A binder for this site on the bacterial 16S rRNA methyltransferase RsmD faced a surface of mixed chemistry. One helix displayed leucines and a phenylalanine among long, mostly positive side chains, while a neighboring loop offered hydroxyls and exposed backbone. The problem was to cover the greasy parts while giving the polar groups partners to replace water.

The target sequence was: MQILAGRYKGITIYTSTKIPYRPTKSRVRKSVFDKLQSFQFHSVLDLFAGSGIMGFEAASRGGSEITFIEKHTLAFLELKRNAKKFSYTEFNFKRANVLNTINRFGKYDLIFADPPYGTFNLEAMAKTILEHLNKNGKFVLECEKSQKPFSDAEYADYGDTRILTWTNK

The starting minibinder, 67 residues long, was: SKVTVKEILDLLERMSDEGADEDLVDANIERIVEVSEAEGIKSLDEDLEIDSPAMADLKSELEEILQ

Computed backbone of the complex, before any changes:
């Protein structure tokens, strides 16, 4: 996977084929960040980080401090290795279950979540995550197209993928 | 001096299962990151064999912790 634009354009993120994650297509990633183009953000939280591609893309597009949450040990190892390629960005790493640790986090300008399908109550989880947004902050949730938008989320569909977005006004 | 990524991961998982301090587990994860970069490894697939004295030493140290 490669970073699409910004300071780190073209950096390759290497991942193991054995890591259990759903790959985010480059088209979806491009569209999400194109919609964020006018939004200035510094602090980023990437929940269920997997490969970290969303957090790394955010780093390339202006994020100065990226926090990754990932419970899978091999994925966590690879996040740390890939992050060394992004020398101008501050990274924080937490090897943890998101739901067990979310109350310990501060507030962020931009939050991503791409939870495993079918294992979480997305509405309850989103309500908790929204409390961790700075003013004017945004929460971007990747889910299945079958997930009905809730709590005034904006949405966009990309094949079978739905992106829900909230703004903390 | 051949070690698989799976052997290292299984030892780390055992440390956590046996109640090792998570800071100790994370410190050894950091050592694995450092060694794997020094060896020029691009991706840590579980089946990958690493022919490295440093990685073999790290495996032995993890095994001692679990004694």
């Amino acid at each position: 996977m490669q970073i699409l634009a910004g300071r780190y354009k073209g950096i390759t993120i290497y991942t193991s084929t054995k890591i259990p994650y759903r790959p985010t297509k480059s088209r979806v990633r491009k569209s999400v960040f194109d919609k964020l183009q006018s939004f200035q953000f510094h602090s980023v939280l990437d929940l269920f980080a997997g490969s970290g591609i969303m957090g790394f893309e955010a780093a390339s597009r202006g994020g100065s401090e990226i926090t990754f949450i990932e419970k899978h040990t091999l994925a966590f190892l690879e996040l740390k290795r890939n992050a060394k390629k992004f020398s101008y960005t501050e990274f924080n790493f937490k090897r943890a279950n998101v739901l067990n640790t979310i109350n310990r986090f501060g507030k962020y300008d931009l939050i991503f979540a791409d939870p495993p399908y079918g294992t979480f109550n997305l509405e309850a989880m989103a309500k908790t995550i929204l409390e961790h947004l700075n003013k004017n902050g945004k929460f971007v949730l990747e889910c299945e197209k079958s997930q009905k938008p809730f709590s005034d989320a904006e949405y966009a569909d990309y094949g079978d993928t739905r992106i829900l977005t909230w703004t903390n006004k | 001096s051949k070690v698989t990524v799976k052997e290292i991961l299984d030892l780390l998982e055992r440390m956590s299962d046996e109640g090792a301090d998570e800071d100790l587990v994370d410190a050894n994860i950091e050592r694995i990151v450092e060694v794997s970069e020094a060896e020029g490894i691009k991706s840590l697939d579980e089946d990958l064999e690493i022919d490295s004295p440093a990685m073999a030493d790290l495996k032995s140290e993890l095994e001692e912790i679990l004694q």

Every structure and change in binding described here came from computer prediction, with nothing measured in the lab.

At the start, the binder's second helix lay against the target helix, with Ile29, Ile32 and Val33 providing nonpolar contact and Glu22, Asp26 and Glu30 forming salt bridges. The binder loop that followed reached the target's Tyr14 to Lys18. Each design was made from the best so far, called the running best.

## Design 1: Thr4 to Glu

Predicted affinity after Thr4 to Glu stood level with that of the starting design, which remained the running best. Neither side chain made steady target contact from this loop near the binder's N-terminus. Elsewhere, the binder's Asp45 lost its hydrogen bonds to the target loop, at no evident cost.

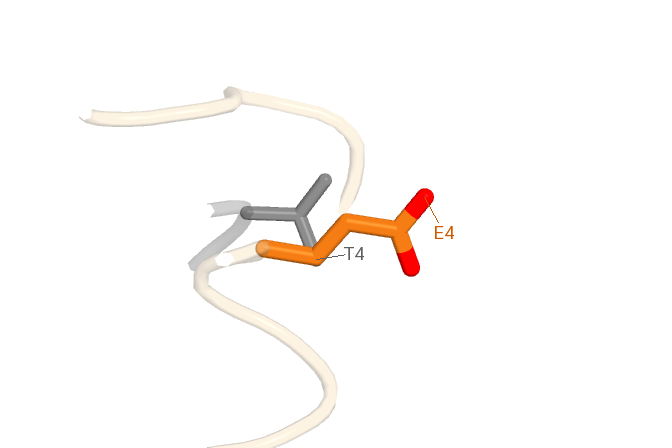
Thr4 to Glu is shown with the old side chain gray and the new one orange; target residues, blue in close-ups, are too distant to appear here. In every panel, a dashed line is a polar contact in that particular model; the discussion ignores those that don't recur across predictions.

## Design 2: Asp45 to Leu

Asp45 to Leu produced far weaker predicted binding. From the binder's loop, the aspartate had hydrogen bonded to the target's Ser16 and the backbone of Thr17. Leucine is similar in shape but has no side-chain acceptor, which probably suited this polar spot poorly. The variant could not be placed reliably and was dropped.

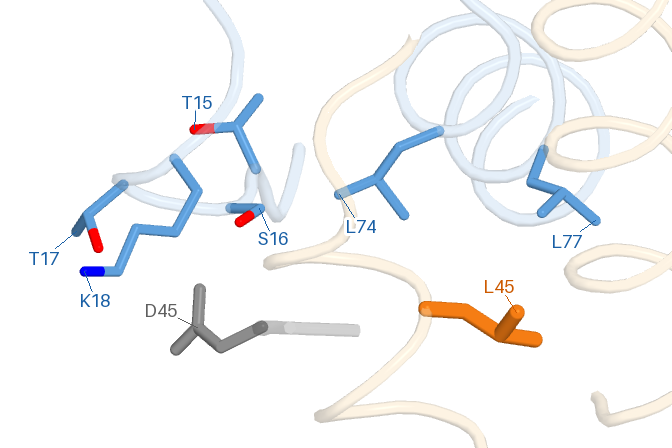
Asp45 to Leu is shown beside target residues Thr15 to Lys18, Leu74 and Leu77.

## Design 3: Asp45 to Val

When Asp45 to Val was modeled, the complex was greatly destabilized, and the edit was discarded. No dependable binding arrangement emerged. A smaller hydrocarbon had failed just as leucine had, suggesting that the trouble lay in removing the carboxylate beside the target's Ser16 and Thr17.

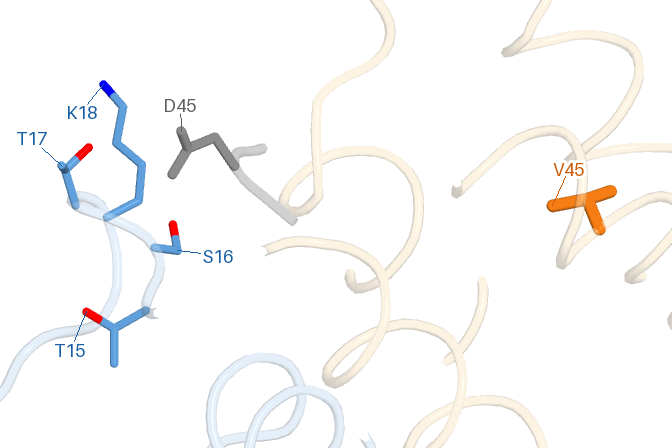
Asp45 to Val is shown with the target's Thr15, Ser16, Thr17 and Lys18.

## Design 4: Val25 to Ser

With Val25 to Ser, the design was predicted to rank below the running best as a binder, and it was set aside. Both side chains only grazed the target's Arg95 from the second helix. Next door, however, the binder's Asp26 lost its salt bridge to that arginine. The cost may have been indirect, and a new bridge from binder Glu22 to target Lys94 did not offset it.

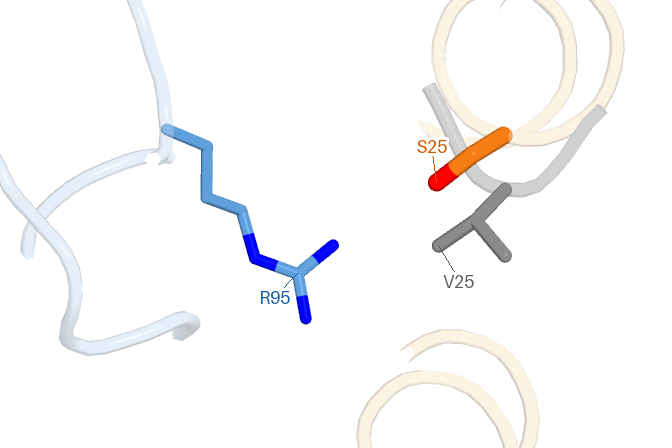
Val25 to Ser is shown near the target's Arg95.

## Design 5: Ile29 to Gln

Computed affinity after Ile29 to Gln stood far below that of the running best. The isoleucine, midway along the second helix, had nestled against the target's Phe76, Leu77 and Arg95. Glutamine left the binder's placement uncertain, plausibly because an amide is costly to bury against a largely nonpolar patch. Isoleucine stayed.

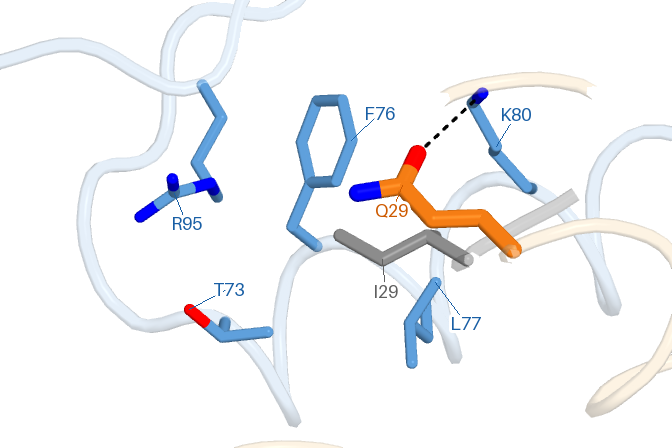
Ile29 to Gln is shown among the target's Thr73, Phe76, Leu77, Lys80 and Arg95.

## Design 6: Leu44 to Tyr

What Leu44 to Tyr produced was much weaker modeled binding, so it was not kept. This loop leucine had rested against the target's Glu78 and Arg81, with its backbone hydrogen bonded to Glu78. Tyrosine's larger, rigid ring may not have fitted there, though the model gave no trustworthy arrangement to confirm it.

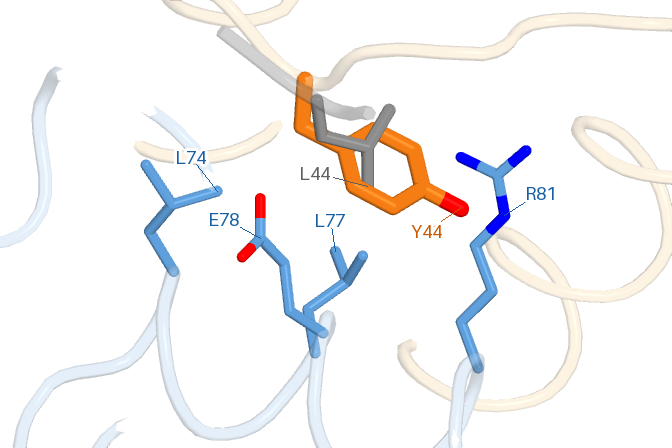
Leu44 to Tyr is shown with the target's Leu74, Leu77, Glu78 and Arg81.

## Design 7: Positions 16, 30, 43 and 44

When Ser16 to Met, Glu30 to Lys, Ser43 to Gly and Leu44 to Phe were modeled together, the complex was severely destabilized. The binder's position became uncertain, and all four were discarded.

Binder Ser16 had only brushed the target, but Glu30 had paired with target Lys80, and Ser43 had hydrogen bonded to target Glu78 and the Thr15 backbone. Charge repulsion, a looser loop or a bulky ring at binder position 44 could each have contributed.

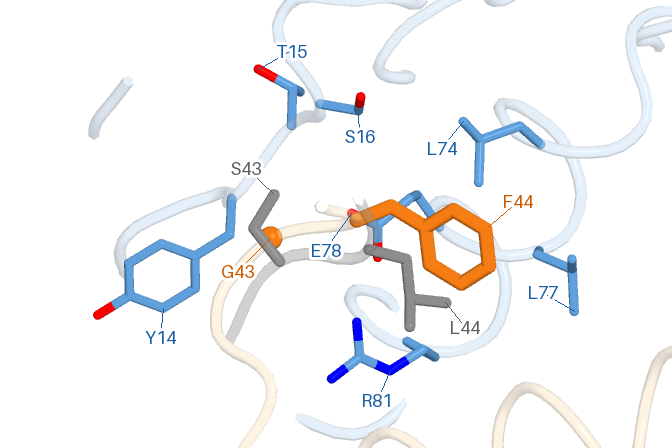
Leu44 to Phe and Ser43 to Gly are shown near target residues including Thr15, Glu78 and Arg81.

## Design 8: Pro53 to Glu

With Pro53 to Glu, the design ranked alongside the running best in predicted binding. Neither residue engaged the target steadily from the binder's third helix, which probably explained the indifference. The starting design remained the running best.

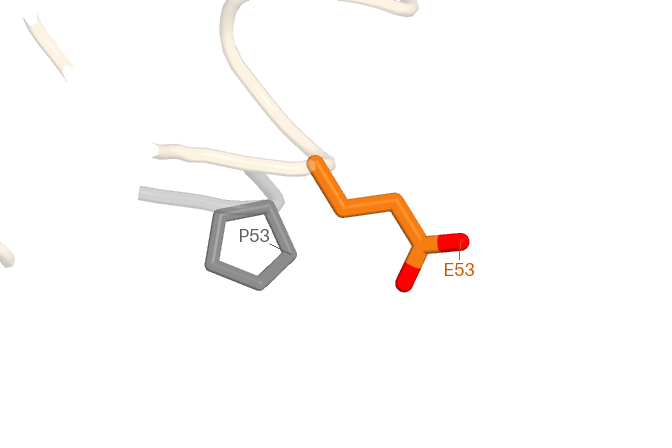
Pro53 to Glu is shown with no target residue near enough to draw.

## Design 9: Asp26 to Glu

Predicted affinity after Asp26 to Glu stood above that of the running best, and the edit was carried forward. The aspartate in the second helix had formed a salt bridge with the target's Arg95. Glutamate, one methylene longer, instead lay against target Phe76 and hydrogen bonded to the Arg95 backbone.

Meanwhile, binder Glu13 gained a salt bridge to Arg95, binder Ile29 lost contact with it, and binder Leu9 reached target Thr73. The extra reach seemed to allow a better overall fit with the same charge.

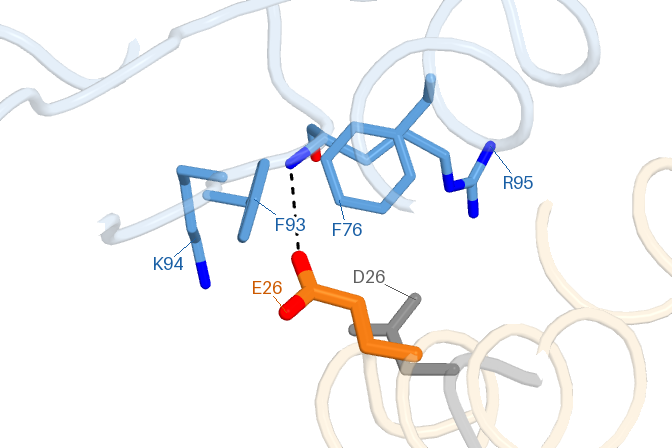
Asp26 to Glu is shown with the target's Phe76, Phe93, Lys94 and Arg95.

## Design 10: Ile29 to Arg

Ile29 to Arg produced far weaker computed binding and was rejected. In the running best, isoleucine sat against the target's Phe76, Leu77 and Lys80, whereas arginine yielded no credible placement. As with glutamine, a polar group probably suited the greasy patch badly, this time with added bulk and a positive charge near a lysine.

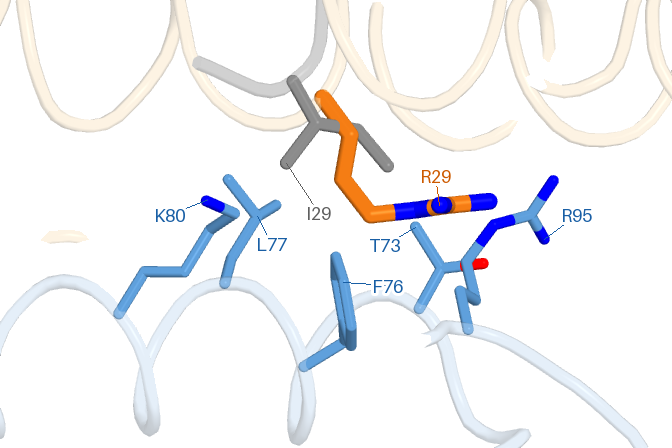
Ile29 to Arg is shown amid the target's Thr73, Phe76, Leu77, Lys80 and Arg95.

## Design 11: Lys42 to Val

When Lys42 to Val was modeled, the stability of the complex was essentially unaffected, and lysine stayed. This loop position traded a glancing contact with target Arg81 for packing against target Tyr14. The binder's Glu13 and Glu26 also lost their polar links to target Arg95, suggesting that those particular links were dispensable.

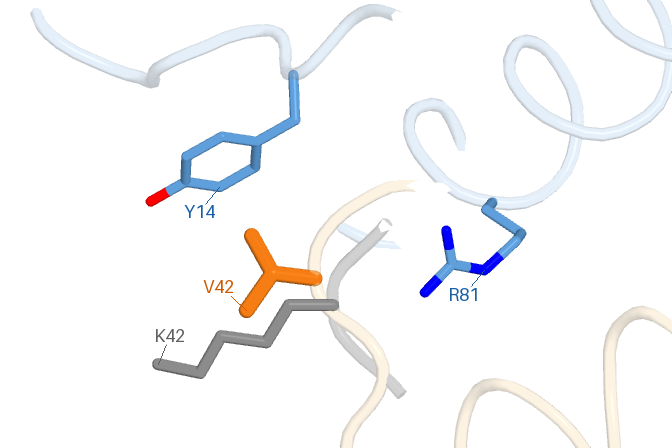
Lys42 to Val is shown with the target's Tyr14 and Arg81.

## Design 12: Glu26 to Ala

With Glu26 to Ala, the design was predicted to rank far below the running best as a binder. Alanine made no steady contact, giving up both the target's Phe76 and the Arg95 backbone. A methyl group was apparently too short to reach a surface that both acidic residues had engaged. Glutamate was retained.

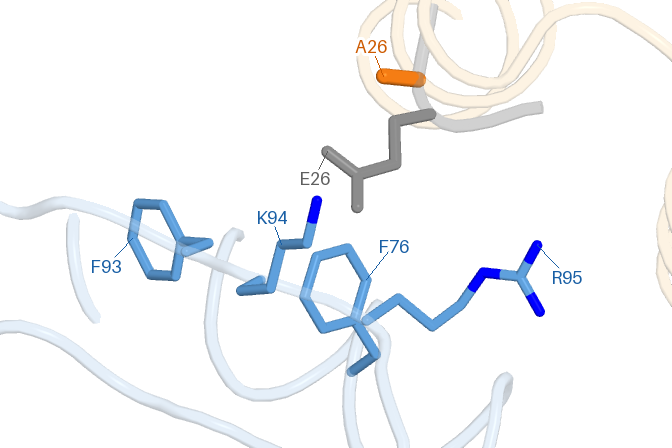
Glu26 to Ala is shown opposite the target's Phe76, Phe93, Lys94 and Arg95.

## Design 13: Leu9 to Ala

Expected affinity after Leu9 to Ala stood below that of the running best, so leucine was kept. From the first helix it had covered the target's Thr73 and Leu74, while alanine merely skimmed Thr73. Binder Val5 picked up contact with Leu74, and binder Glu26 shifted from target Phe76 and Arg95 to Lys80. The rearrangement apparently could not repay the lost nonpolar cover.

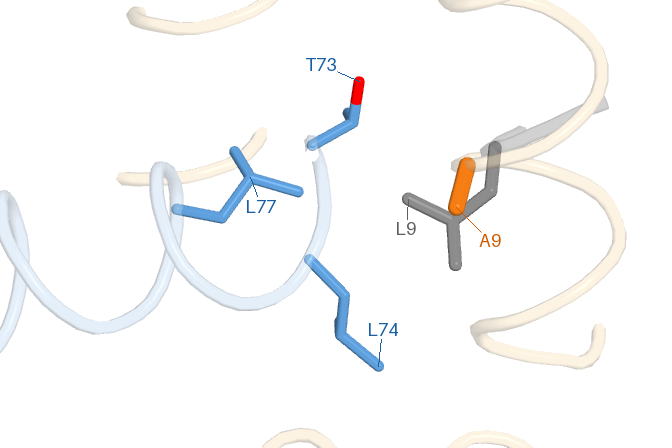
Leu9 to Ala is shown with the target's Thr73, Leu74 and Leu77.

## Design 14: Glu30 to Leu

What Glu30 to Leu produced was far weaker predicted binding, and it was dropped. The salt bridge from the second helix to the target's Lys80 disappeared, and leucine found no lasting contact in exchange. Although adjacent to the binder's nonpolar Ile29, this position seemed to need a negative charge.

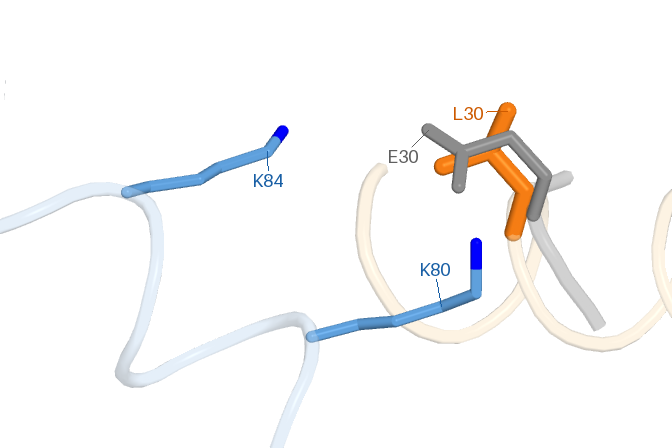
Glu30 to Leu is shown near the target's Lys80 and Lys84.

## Design 15: Positions 16, 30, 41 and 53

When Ser16 to Thr, Glu30 to Asp, Ile41 to Val and Pro53 to Glu were modeled together, the complex was stabilized, and this became the running best.

Each new residue kept its predecessor's role. Binder Thr16 hydrogen bonded to target Arg95, Asp30 paired with target Lys80, the Val41 backbone bonded to target Arg81, and Glu53 stayed out of contact. Binder Glu13 and Glu26 lost polar links to Arg95. The contacts did not explain the gain, and no single edit could be credited, though Pro53 to Glu alone had earlier been neutral.

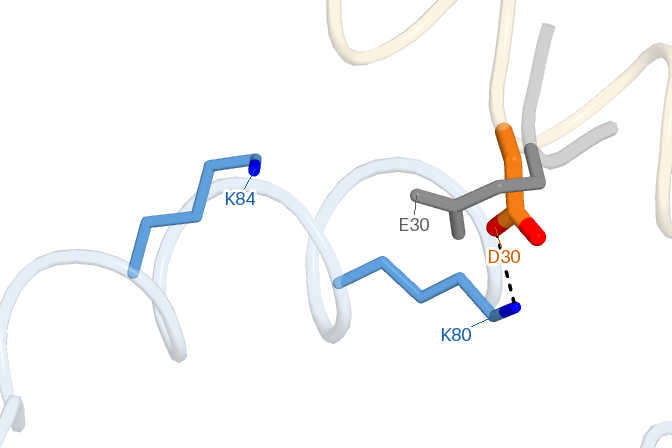
Glu30 to Asp is shown with the target's Lys80 and Lys84.

## Design 16: Positions 9, 22, 26 and 44

Computed affinity after Leu9 to Phe, Glu22 to Gln, Glu26 to Arg and Leu44 to Glu stood far below that of the running best. No reliable complex emerged, and none was kept. The edits enlarged a side chain against target Leu74, neutralized a partner of target Arg95, put a positive charge near that arginine, and set an acid beside target Glu78. Repulsion was a plausible cause, but the effects could not be separated.

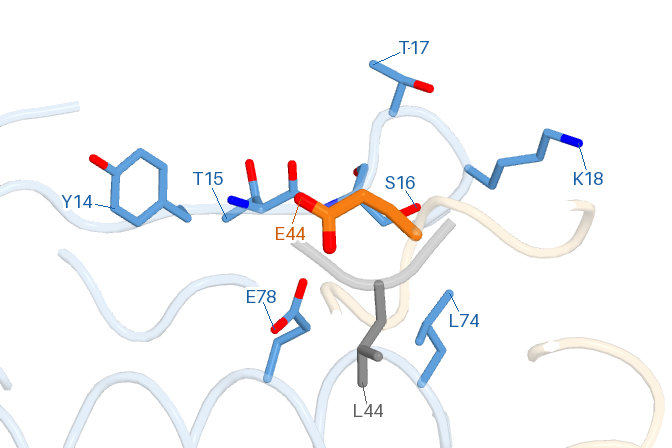
Leu44 to Glu is shown with target residues Tyr14 to Lys18, Leu74 and Glu78.

## Design 17: Glu13 to Leu

Glu13 to Leu left predicted binding about the same and was not adopted. This first-helix position exchanged a hydrogen bond to target Thr73 for nonpolar contact with target Leu74. Among other shifts, target Arg95 lost binder Thr16 as a partner and gained binder Glu26. The trades appeared to cancel.

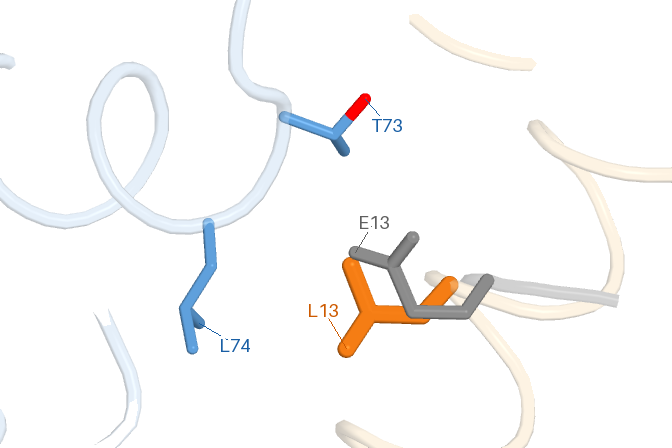
Glu13 to Leu is shown beside the target's Thr73 and Leu74.

## Design 18: Leu44 to His

With Leu44 to His, the design ranked far below the running best in modeled binding. Leucine had touched the target's Leu74, Glu78 and Arg81 while its backbone bonded to target Ser16 and Glu78. Histidine leaned on target Tyr14 and Glu78 and hydrogen bonded to the latter, but gave up the other contacts. New salt bridges from the first helix to target Lys18 did not compensate. A ring again seemed a poor fit, and leucine stayed.

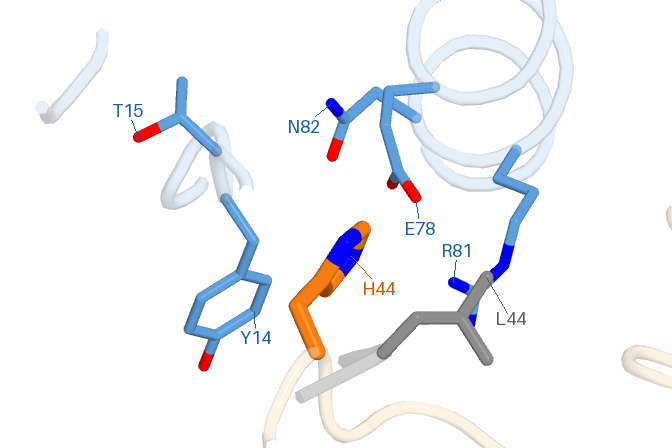
Leu44 to His is shown among the target's Tyr14, Thr15, Glu78, Arg81 and Asn82.

## Design 19: Ser36 to Thr

Predicted affinity after Ser36 to Thr stood above that of the running best, and the edit was kept. Threonine preserved the hydrogen bond from the second helix to target Arg81 while adding a methyl group. In the binder's first helix, Lys6 met target Lys18, Glu13 moved onto target Leu74, and Thr16 switched its hydrogen bond from target Arg95 to Thr73. The benefit may have come from this resettling, since the local contacts did not explain it.

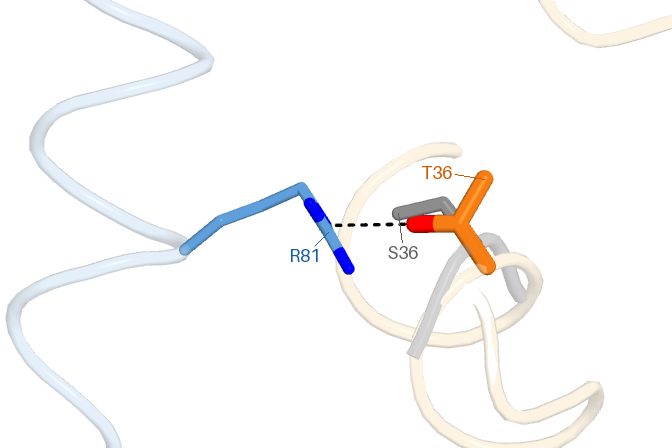
Ser36 to Thr is shown with the target's Arg81.

## What the target wanted

Design 19 was the best overall, with this sequence: SKVTVKEILDLLERMTDEGADEDLVEANIDRIVEVTEAEGVKSLDEDLEIDSEAMADLKSELEEILQ

It carried Ser16 to Thr, Asp26 to Glu, Glu30 to Asp, Ser36 to Thr, Ile41 to Val and Pro53 to Glu. Its interface was modeled with confidence, and its predicted binding was far better than the starting design's.

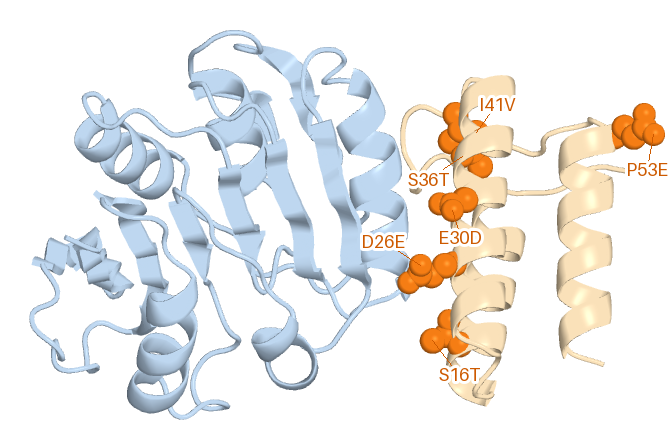
The final complex is shown with the target pale blue, the binder pale orange and the side chains that differ from the start as orange spheres.

The predictions favored an aliphatic center on the binder: Ile29 against target Phe76 and Leu77, Leu9 over target Leu74, and Leu44 along target Glu78 and Arg81. Around it they favored acids, with Glu22 facing target Arg95, Asp or Glu at position 30 facing target Lys80, and Asp45 engaging target Ser16 to Lys18. Threonine was preferred to serine at binder position 36, beside target Arg81. Glutamate did best at binder position 26, although it was not among the final steady contacts.

The changes to avoid, by these predictions, were polar side chains at binder position 29, rings at 44, trimming 9 or 26 to alanine, serine at 25, and hydrocarbons in place of the acids at 30 and 45. At the interface, the favored edits preserved each side chain's chemistry and adjusted its size by a single carbon.